The binder, a nanobody, covered a surface of a PqqD family protein from Bacillota where an exposed strand ran beside a hydrophobic patch between helices, bordered by charged side chains.

Target sequence: MKKYKKCLGASLFKHEADFVIIKGREVFKINEVGARIFELCNSNHDEEDIIAKLSNFYNTTDTSIESEIKAFIHELEKLNVIRKVG

Starting nanobody: QVQLVESGGGSVQAGGSLRLSCAASGSISSIYTMGWFRQAPGKEREGVAALSTTSGTTYYADSVKGRFTVSLDNAKNTVYLQMNSLKPEDTALYYCAAAEHLVFSPFEESEFDYWGQGTQVTVSA

Predicted starting complex, target first:
């Protein structure tokens, strides 16, 4: 499966509990889970890898989290802050 | 502050249709997600549909997929819920909700910062 990386110019900023992705003039507020997904988009992980890592981190086998992760990755892709590579 | 006002509720027979509206006002430029929740008598409030205001991505609970459509009119700052093929099980108080971030769990109440007062939908057999 193709892996994900952050798009050129897209960066995560963290101040205390607040997380934002900034790309050019665009600002996208996200929560901690979203920030973890964005951080994993570093050319080393495909969708299945991201799902596995988050499921392990949160110690859950709940299949609803799988669908939520897939949807969020798609949202980030649609917003052009991450993209597929390879 | 964001204020949400729902409208369009009412009574309809099974198989009928209704369109709910949620007008948003106030600091609405900070709203990244709009959602619809419902609470039937004696039950917990549950997510029904949601929409990202930035990408247009929509989300639906399995129980309403293919029957309900969420949409946004940016010019009017109004989100709609078109409800078709209504069933008695859809009877509930319907709430509009808004979040100041891209939501991870679009049907989790704790992700939403602002709530309307609700509009009643009653579907008779």
């Amino acid at each position: 499966m193709k892996k994900y990386k952050k798009c050129l110019g897209a960066s995560l900023f963290k101040h205390e509990a607040d997380f934002v992705i900034i790309k050019g003039r665009e600002v996208f507020k996200i929560n901690e889970v979203g920030a973890r997904i964005f951080e994993l988009c570093n050319s080393n992980h495909d969708e299945e890898d991201i799902i596995a890592k988050l499921s392990n981190f949160y110690n859950t086998t709940d299949t609803s989290i799988e669908s939520e992760i897939k949807a969020f990755i798609h949202e980030l892709e649609k917003l052009n802050v991450i993209r597929k590579v390879g | 502050q964001v204020q949400l006002v729902e409208s369009g509720g009412g009574s309809v027979q099974a198989g009928g249709s209704l369109r709910l509206s949620c007008a948003a006002s106030g600091s609405i430029s900070s709203i990244y997600t709009m959602g619809w929740f419902r609470q039937a008598p004696g039950k917990e409030r549950e997510g029904v549909a949601a929409l990202s205001t930035t990408s247009g991505t929509t989300y639906y609970a399995d129980s309403v997929k293919g029957r309900f459509t969420v949409s946004l009119d940016n010019a009017k700052n109004t989100v709609y819920l078109q409800m078709n093929s209504l069933k008695p099980e859809d009877t509930a108080l319907y709430y509009c909700a808004a979040a100041e971030h891209l939501v991870f769990s679009p049907f989790e109440e704790s992700e939403f910062d602002y709530w309307g007062q609700g509009t009643q939908v009653t579907v008779s057999a």

Residues were numbered sequentially along each chain, not by an antibody scheme. At the start, the binder's CDR1 loop met the target strand at Val27 to Lys29, CDR2 faced the target helix around Glu75, and CDR3 lay across the hydrophobic patch. All structures and effects came from comparing computed models, not from measurements. Each mutant was judged against the reference, the best design up to that point.

Incorporating tyrosine 32 to valine and phenylalanine 104 to leucine was predicted to reduce affinity sharply. Binder Tyr32 had lain along the target strand, while Phe104 in CDR3 had nestled among target Val33, Ile37, Ile65, Glu68, Ile69 and Phe72. The mutant could not be placed reliably; losing two aromatic rings may have cost too much contact.

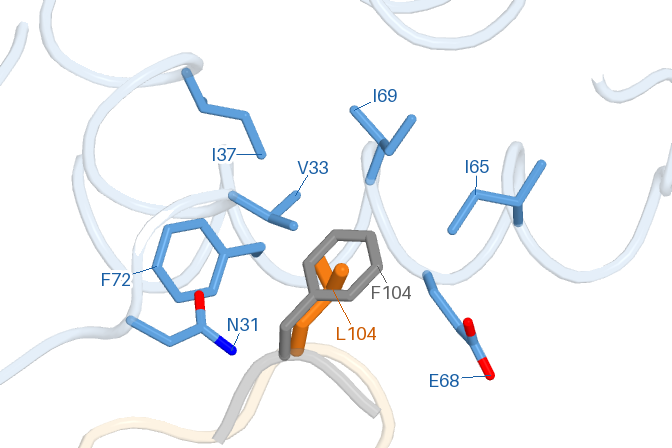
Phenylalanine 104 to leucine near target Val33, Ile37 and Phe72, with the old side chain gray, the new one orange and target residues blue. Throughout, dashed lines are the polar contacts of just the one model drawn; the description keeps to bonds found in a majority of the models.

Against the target, the phenylalanine 104 to histidine mutant was predicted to perform far worse than the reference. No dependable binding mode emerged. The smaller, polar ring was presumably a poor match for the mostly nonpolar surroundings of Phe104.

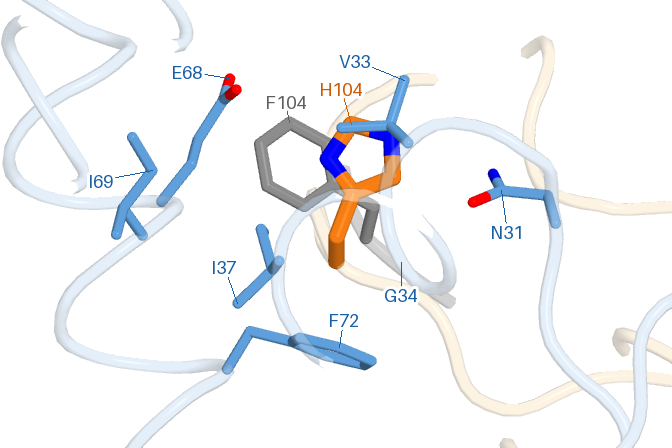
Phenylalanine 104 to histidine near target Val33, Ile37, Ile69 and Phe72.

Swapping serine 55 to threonine, threonine 57 to serine and threonine 58 to alanine left predicted binding about the same. In CDR2, Thr55 and Ser57 kept hydrogen bonds to target Glu75, the bond to target Lys78 passed from position 55 to 57, and position 58 still made no lasting contact. Binder Tyr59 gained a bond to Glu75 as Ser52 lost one, suggesting that the changes offset each other. The reference was retained.

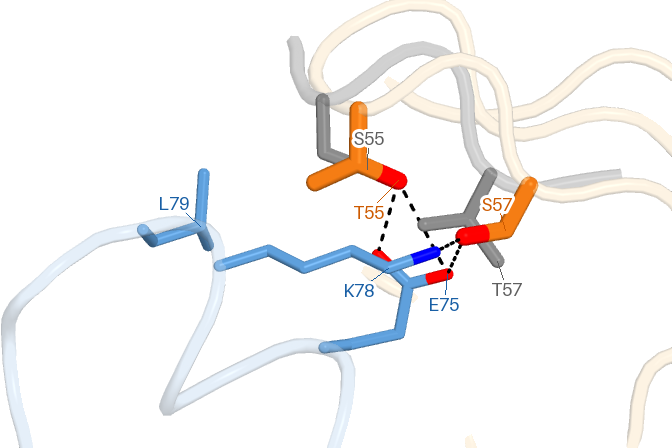
Serine 55 to threonine and threonine 57 to serine beside target Glu75, Lys78 and Leu79.

In modelled binding, the mutant combining threonine 54 to glutamine, threonine 57 to serine and histidine 101 to glutamine was improved. Gln54 reached target Phe28, whereas threonine had only grazed the helix. Ser57 bonded to target Lys78 as well as Glu75, and Gln101 rested on target Lys29 as histidine had. The added contacts plausibly helped, though no swap was isolated. All three entered the reference.

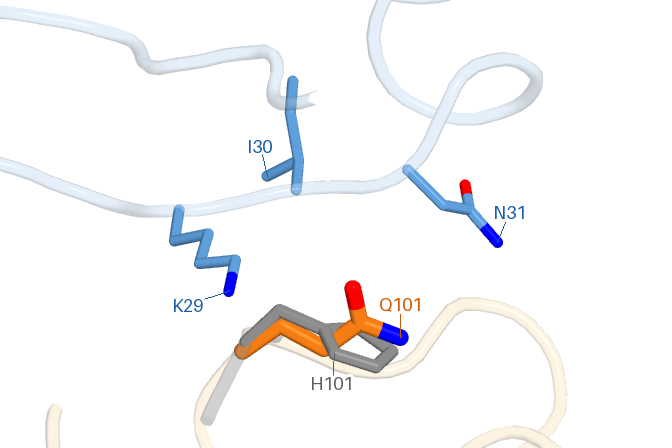
Histidine 101 to glutamine beside target Lys29, Ile30 and Asn31.

Introducing serine 52 to alanine and serine 57 to aspartate greatly reduced computed affinity. Ala52 lacked the hydroxyl that had bonded to target Glu75. Asp57 formed a salt bridge with target Lys78 but brought negative charge close to Glu75, and repulsion together with lost hydrogen bonds probably outweighed that gain.

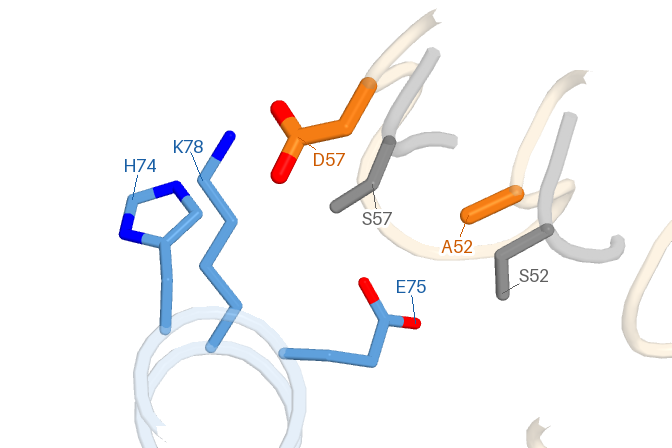
Serine 57 to aspartate and serine 52 to alanine beside target His74, Glu75 and Lys78.

The valine 103 to proline mutant was predicted to outperform the reference against the target. Valine had merely brushed target Phe72, whereas proline settled against target Glu75, and neighbouring binder Phe104 gained contact with target Asn31. Proline restricts the backbone and may also have steadied CDR3. The swap was carried forward.

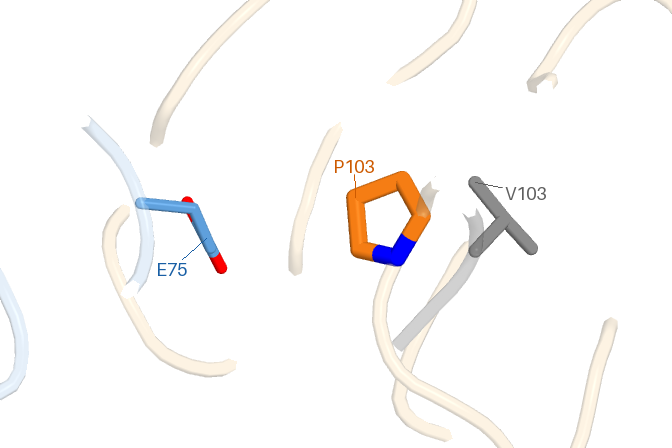
Valine 103 to proline beside target Glu75.

Swapping tyrosine 32 to arginine and phenylalanine 112 to tyrosine made the nanobody a stronger predicted binder. Arg32 kept the hydrogen bond to the backbone of target Val27 but gave up tyrosine's packing along the strand. Position 112 in CDR3 had no persistent target contact either way, and binder Ser55 lost its backbone bond to target Lys78. These contacts did not explain the gain. Both swaps joined the reference.

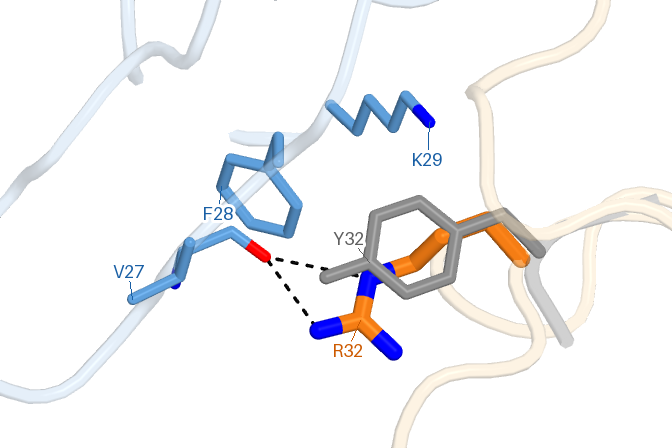
Tyrosine 32 to arginine beside target Val27, Phe28 and Lys29.

In computed binding, the mutant with serine 52 to glycine and serine 105 to glutamate was severely impaired. The serines had hydrogen-bonded to target Glu75 and Glu68, respectively, and both bonds disappeared. Glu105 now lay against the like-charged Glu68, and binder Phe104 lost touch with target Ile37 and Ile65, perhaps because repulsion shifted the loop.

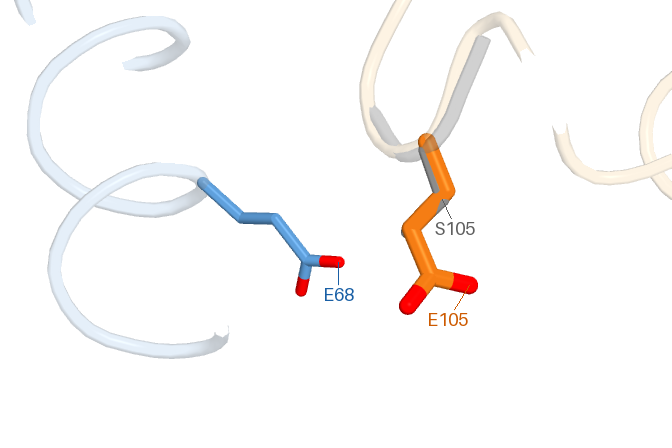
Serine 105 to glutamate beside target Glu68.

Incorporating serine 55 to leucine was predicted to lower affinity steeply. Leucine lay against target Glu75, Lys78 and Leu79 but could not reproduce serine's hydrogen bond to Glu75, and binder Ser57 lost its bond to Lys78. Nonpolar bulk seemed a poor substitute for a hydroxyl, which the earlier threonine had preserved.

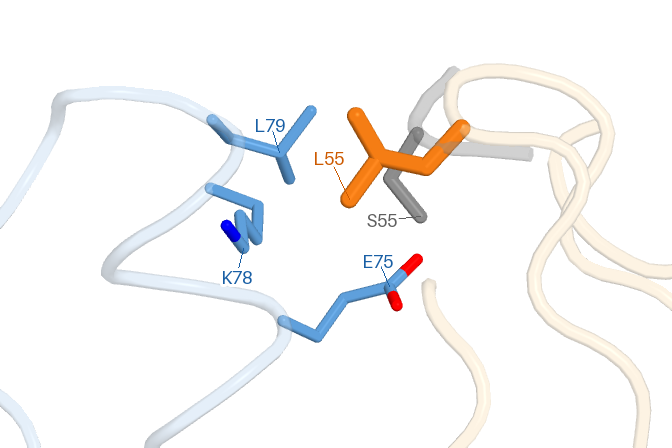
Serine 55 to leucine beside target Glu75, Lys78 and Leu79.

Against the target, the mutant carrying serine 52 to glutamine, leucine 102 to methionine and phenylalanine 104 to valine fared far worse than the reference in the models. Gln52 lost the bond to target Glu75, and Val104 fell short of target Asn31 and Ile65. Met102 retained leucine's contacts, so the other swaps were likelier causes, though none was tested alone.

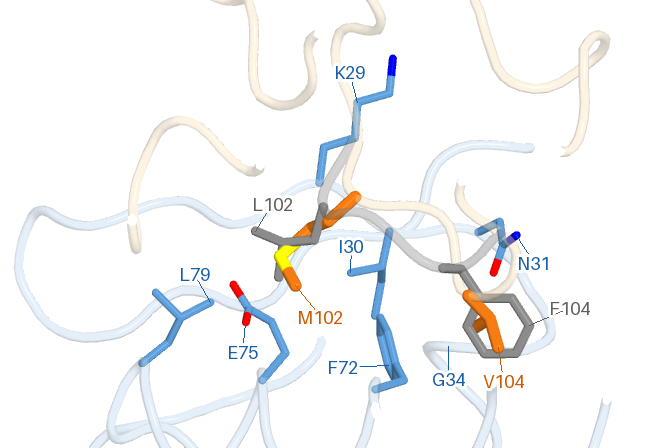
Leucine 102 to methionine and phenylalanine 104 to valine near target Ile30, Asn31, Phe72 and Leu79.

Swapping serine 57 to aspartate and serine 105 to alanine was expected to leave a weaker binder. Asp57 bonded to target His74 and paired with Lys78, but again traded a hydrogen bond to target Glu75 for a close approach of like charges. Ala105 touched target Glu68 without serine's hydrogen bond. Either change could have accounted for the decline.

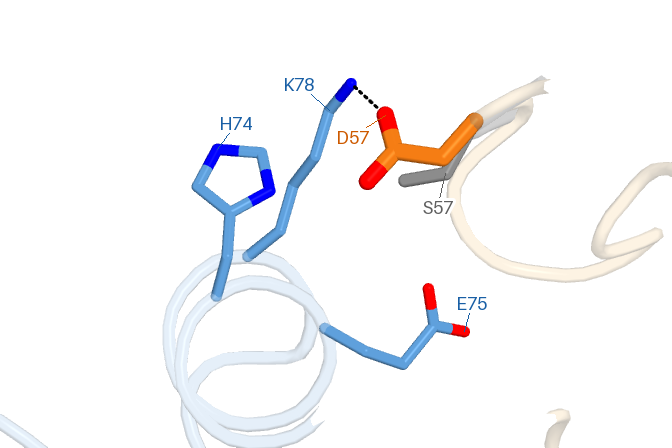
Serine 57 to aspartate beside target His74, Glu75 and Lys78.

Predicted binding of the mutant with glutamine 54 to valine and leucine 102 to isoleucine was impaired. Val54 still met target Leu79 but no longer reached Phe28. Ile102 preserved leucine's contacts, yet binder Phe104 exchanged target Ile37 and Ile65 for Ile69. The shorter reach at 54, or branching near the backbone at 102, may have disturbed the fit.

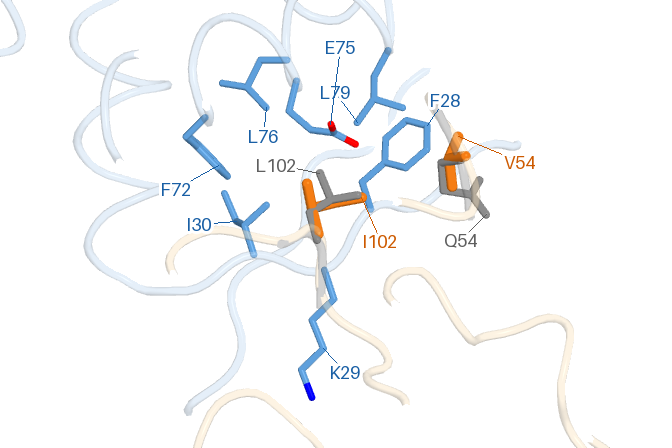
Leucine 102 to isoleucine and glutamine 54 to valine near target Phe28, Ile30, Phe72 and Leu79.

Introducing leucine 102 to glutamine caused a large drop in predicted affinity. Leucine had sat among target Phe28, Ile30, Phe72 and Leu79. Glutamine kept the backbone hydrogen bond with target Lys29 but lost Phe72, while binder Phe104 lost target Ile65. Placing a polar amide in this hydrophobic cluster was probably costly.

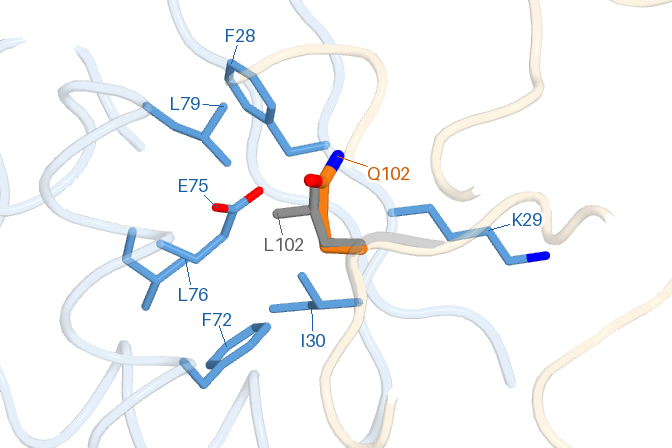
Leucine 102 to glutamine among target Phe28, Ile30, Phe72 and Leu79.

Against the target, the mutant with glutamine 101 to histidine, proline 103 to alanine and phenylalanine 104 to tyrosine was computed to perform far below the reference. His101 added contact with target Ile30 and Asn31, but Ala103 lost target Glu75, and Tyr104 gave up target Asn31, Ile37 and Ile65 while meeting Glu68. A looser loop and a hydroxyl in the nonpolar patch were both possible causes.

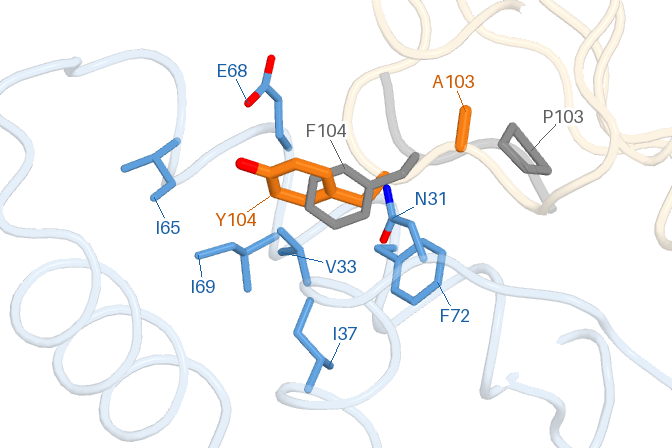
Phenylalanine 104 to tyrosine and proline 103 to alanine near target Val33, Ile37, Glu68 and Phe72.

Swapping glutamine 54 to phenylalanine, serine 55 to lysine and proline 103 to aspartate gave a much weaker predicted binder. The modelled complex was too uncertain to assign new contacts. Binder Ser55 and Pro103 had both met target Glu75, so removing the hydroxyl and adding an acid nearby may have contributed.

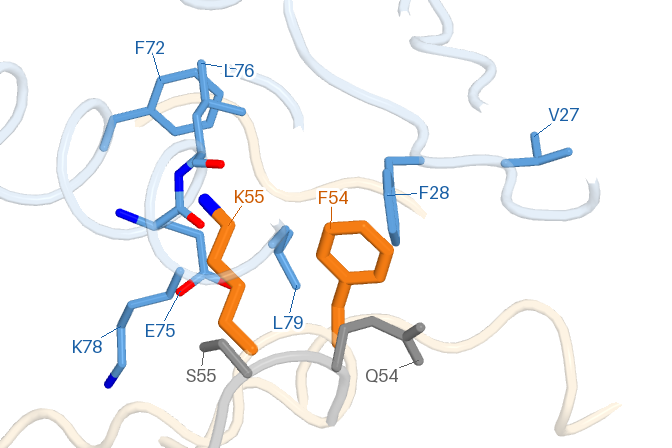
Serine 55 to lysine and glutamine 54 to phenylalanine, laid onto the reference pose near target Phe28, Glu75, Lys78 and Leu79.

In modelled binding, the mutant combining serine 52 to arginine, glutamine 54 to threonine and glutamine 101 to asparagine was heavily impaired. Despite its opposite charge, Arg52 only leaned on target Glu75, without serine's hydrogen bond. Thr54 lost target Phe28, while Asn101 stayed on target Lys29. Binder Arg32 gained a salt bridge with target Glu26, but binder Ser55, Leu102 and Pro103 all lost helix contacts, possibly through crowding by Arg52.

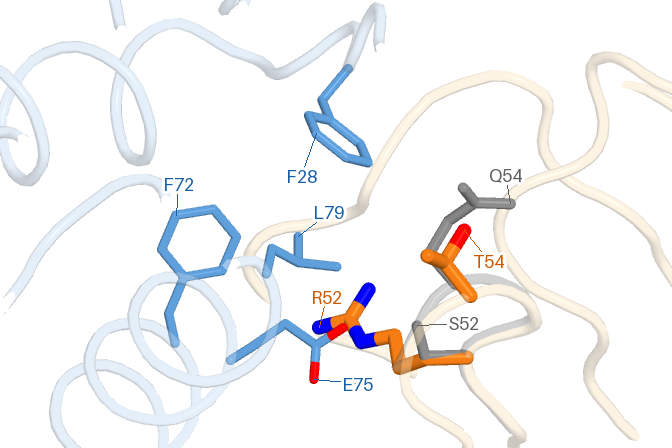
Glutamine 54 to threonine and serine 52 to arginine near target Phe28, Glu75 and Leu79.

Incorporating serine 55 to isoleucine, tyrosine 59 to phenylalanine and phenylalanine 104 to proline was predicted to cut affinity drastically. No trustworthy arrangement of the complex was found. Binder Tyr59 had only skimmed the target, so losing the Ser55 hydroxyl and the Phe104 ring seemed the likelier explanation.

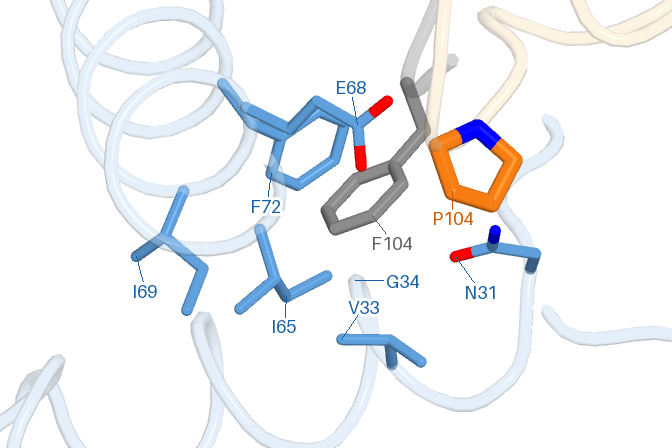
Phenylalanine 104 to proline, laid onto the reference pose near target Val33, Ile65 and Phe72.

The best design overall carried Arg32, Gln54, Ser57, Gln101, Pro103 and Tyr112. It was predicted to bind far better than the starting nanobody, through a confidently modelled interface.

Final nanobody: QVQLVESGGGSVQAGGSLRLSCAASGSISSIRTMGWFRQAPGKEREGVAALSTQSGSTYYADSVKGRFTVSLDNAKNTVYLQMNSLKPEDTALYYCAAAEQLPFSPFEESEYDYWGQGTQVTVSA

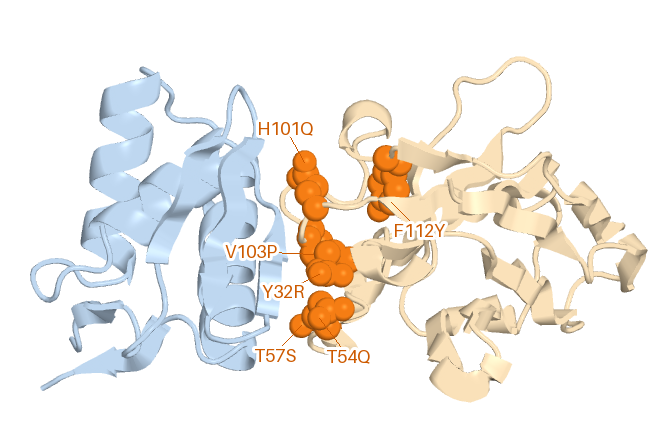
The whole final complex, with the target pale blue, the binder pale orange and side chains differing from the start as orange spheres.

The predictions favored a binder that covered the hydrophobic patch with leucine at 102 and phenylalanine at 104, with proline between them and the backbone of 102 bonded to target Lys29. Around the patch they favored small hydroxyl side chains, at binder positions 52, 55 and 57 for target Glu75 and at 105 for target Glu68. Along the strand, binder Arg32, Gln54 and Gln101 belonged to favored combinations, although their separate contributions remained unresolved. The models argued against acidic side chains beside the target's glutamates, nonpolar bulk at 55 and a polar side chain at 102, and every mutant that replaced Ser52 or Phe104 was predicted to bind far more weakly.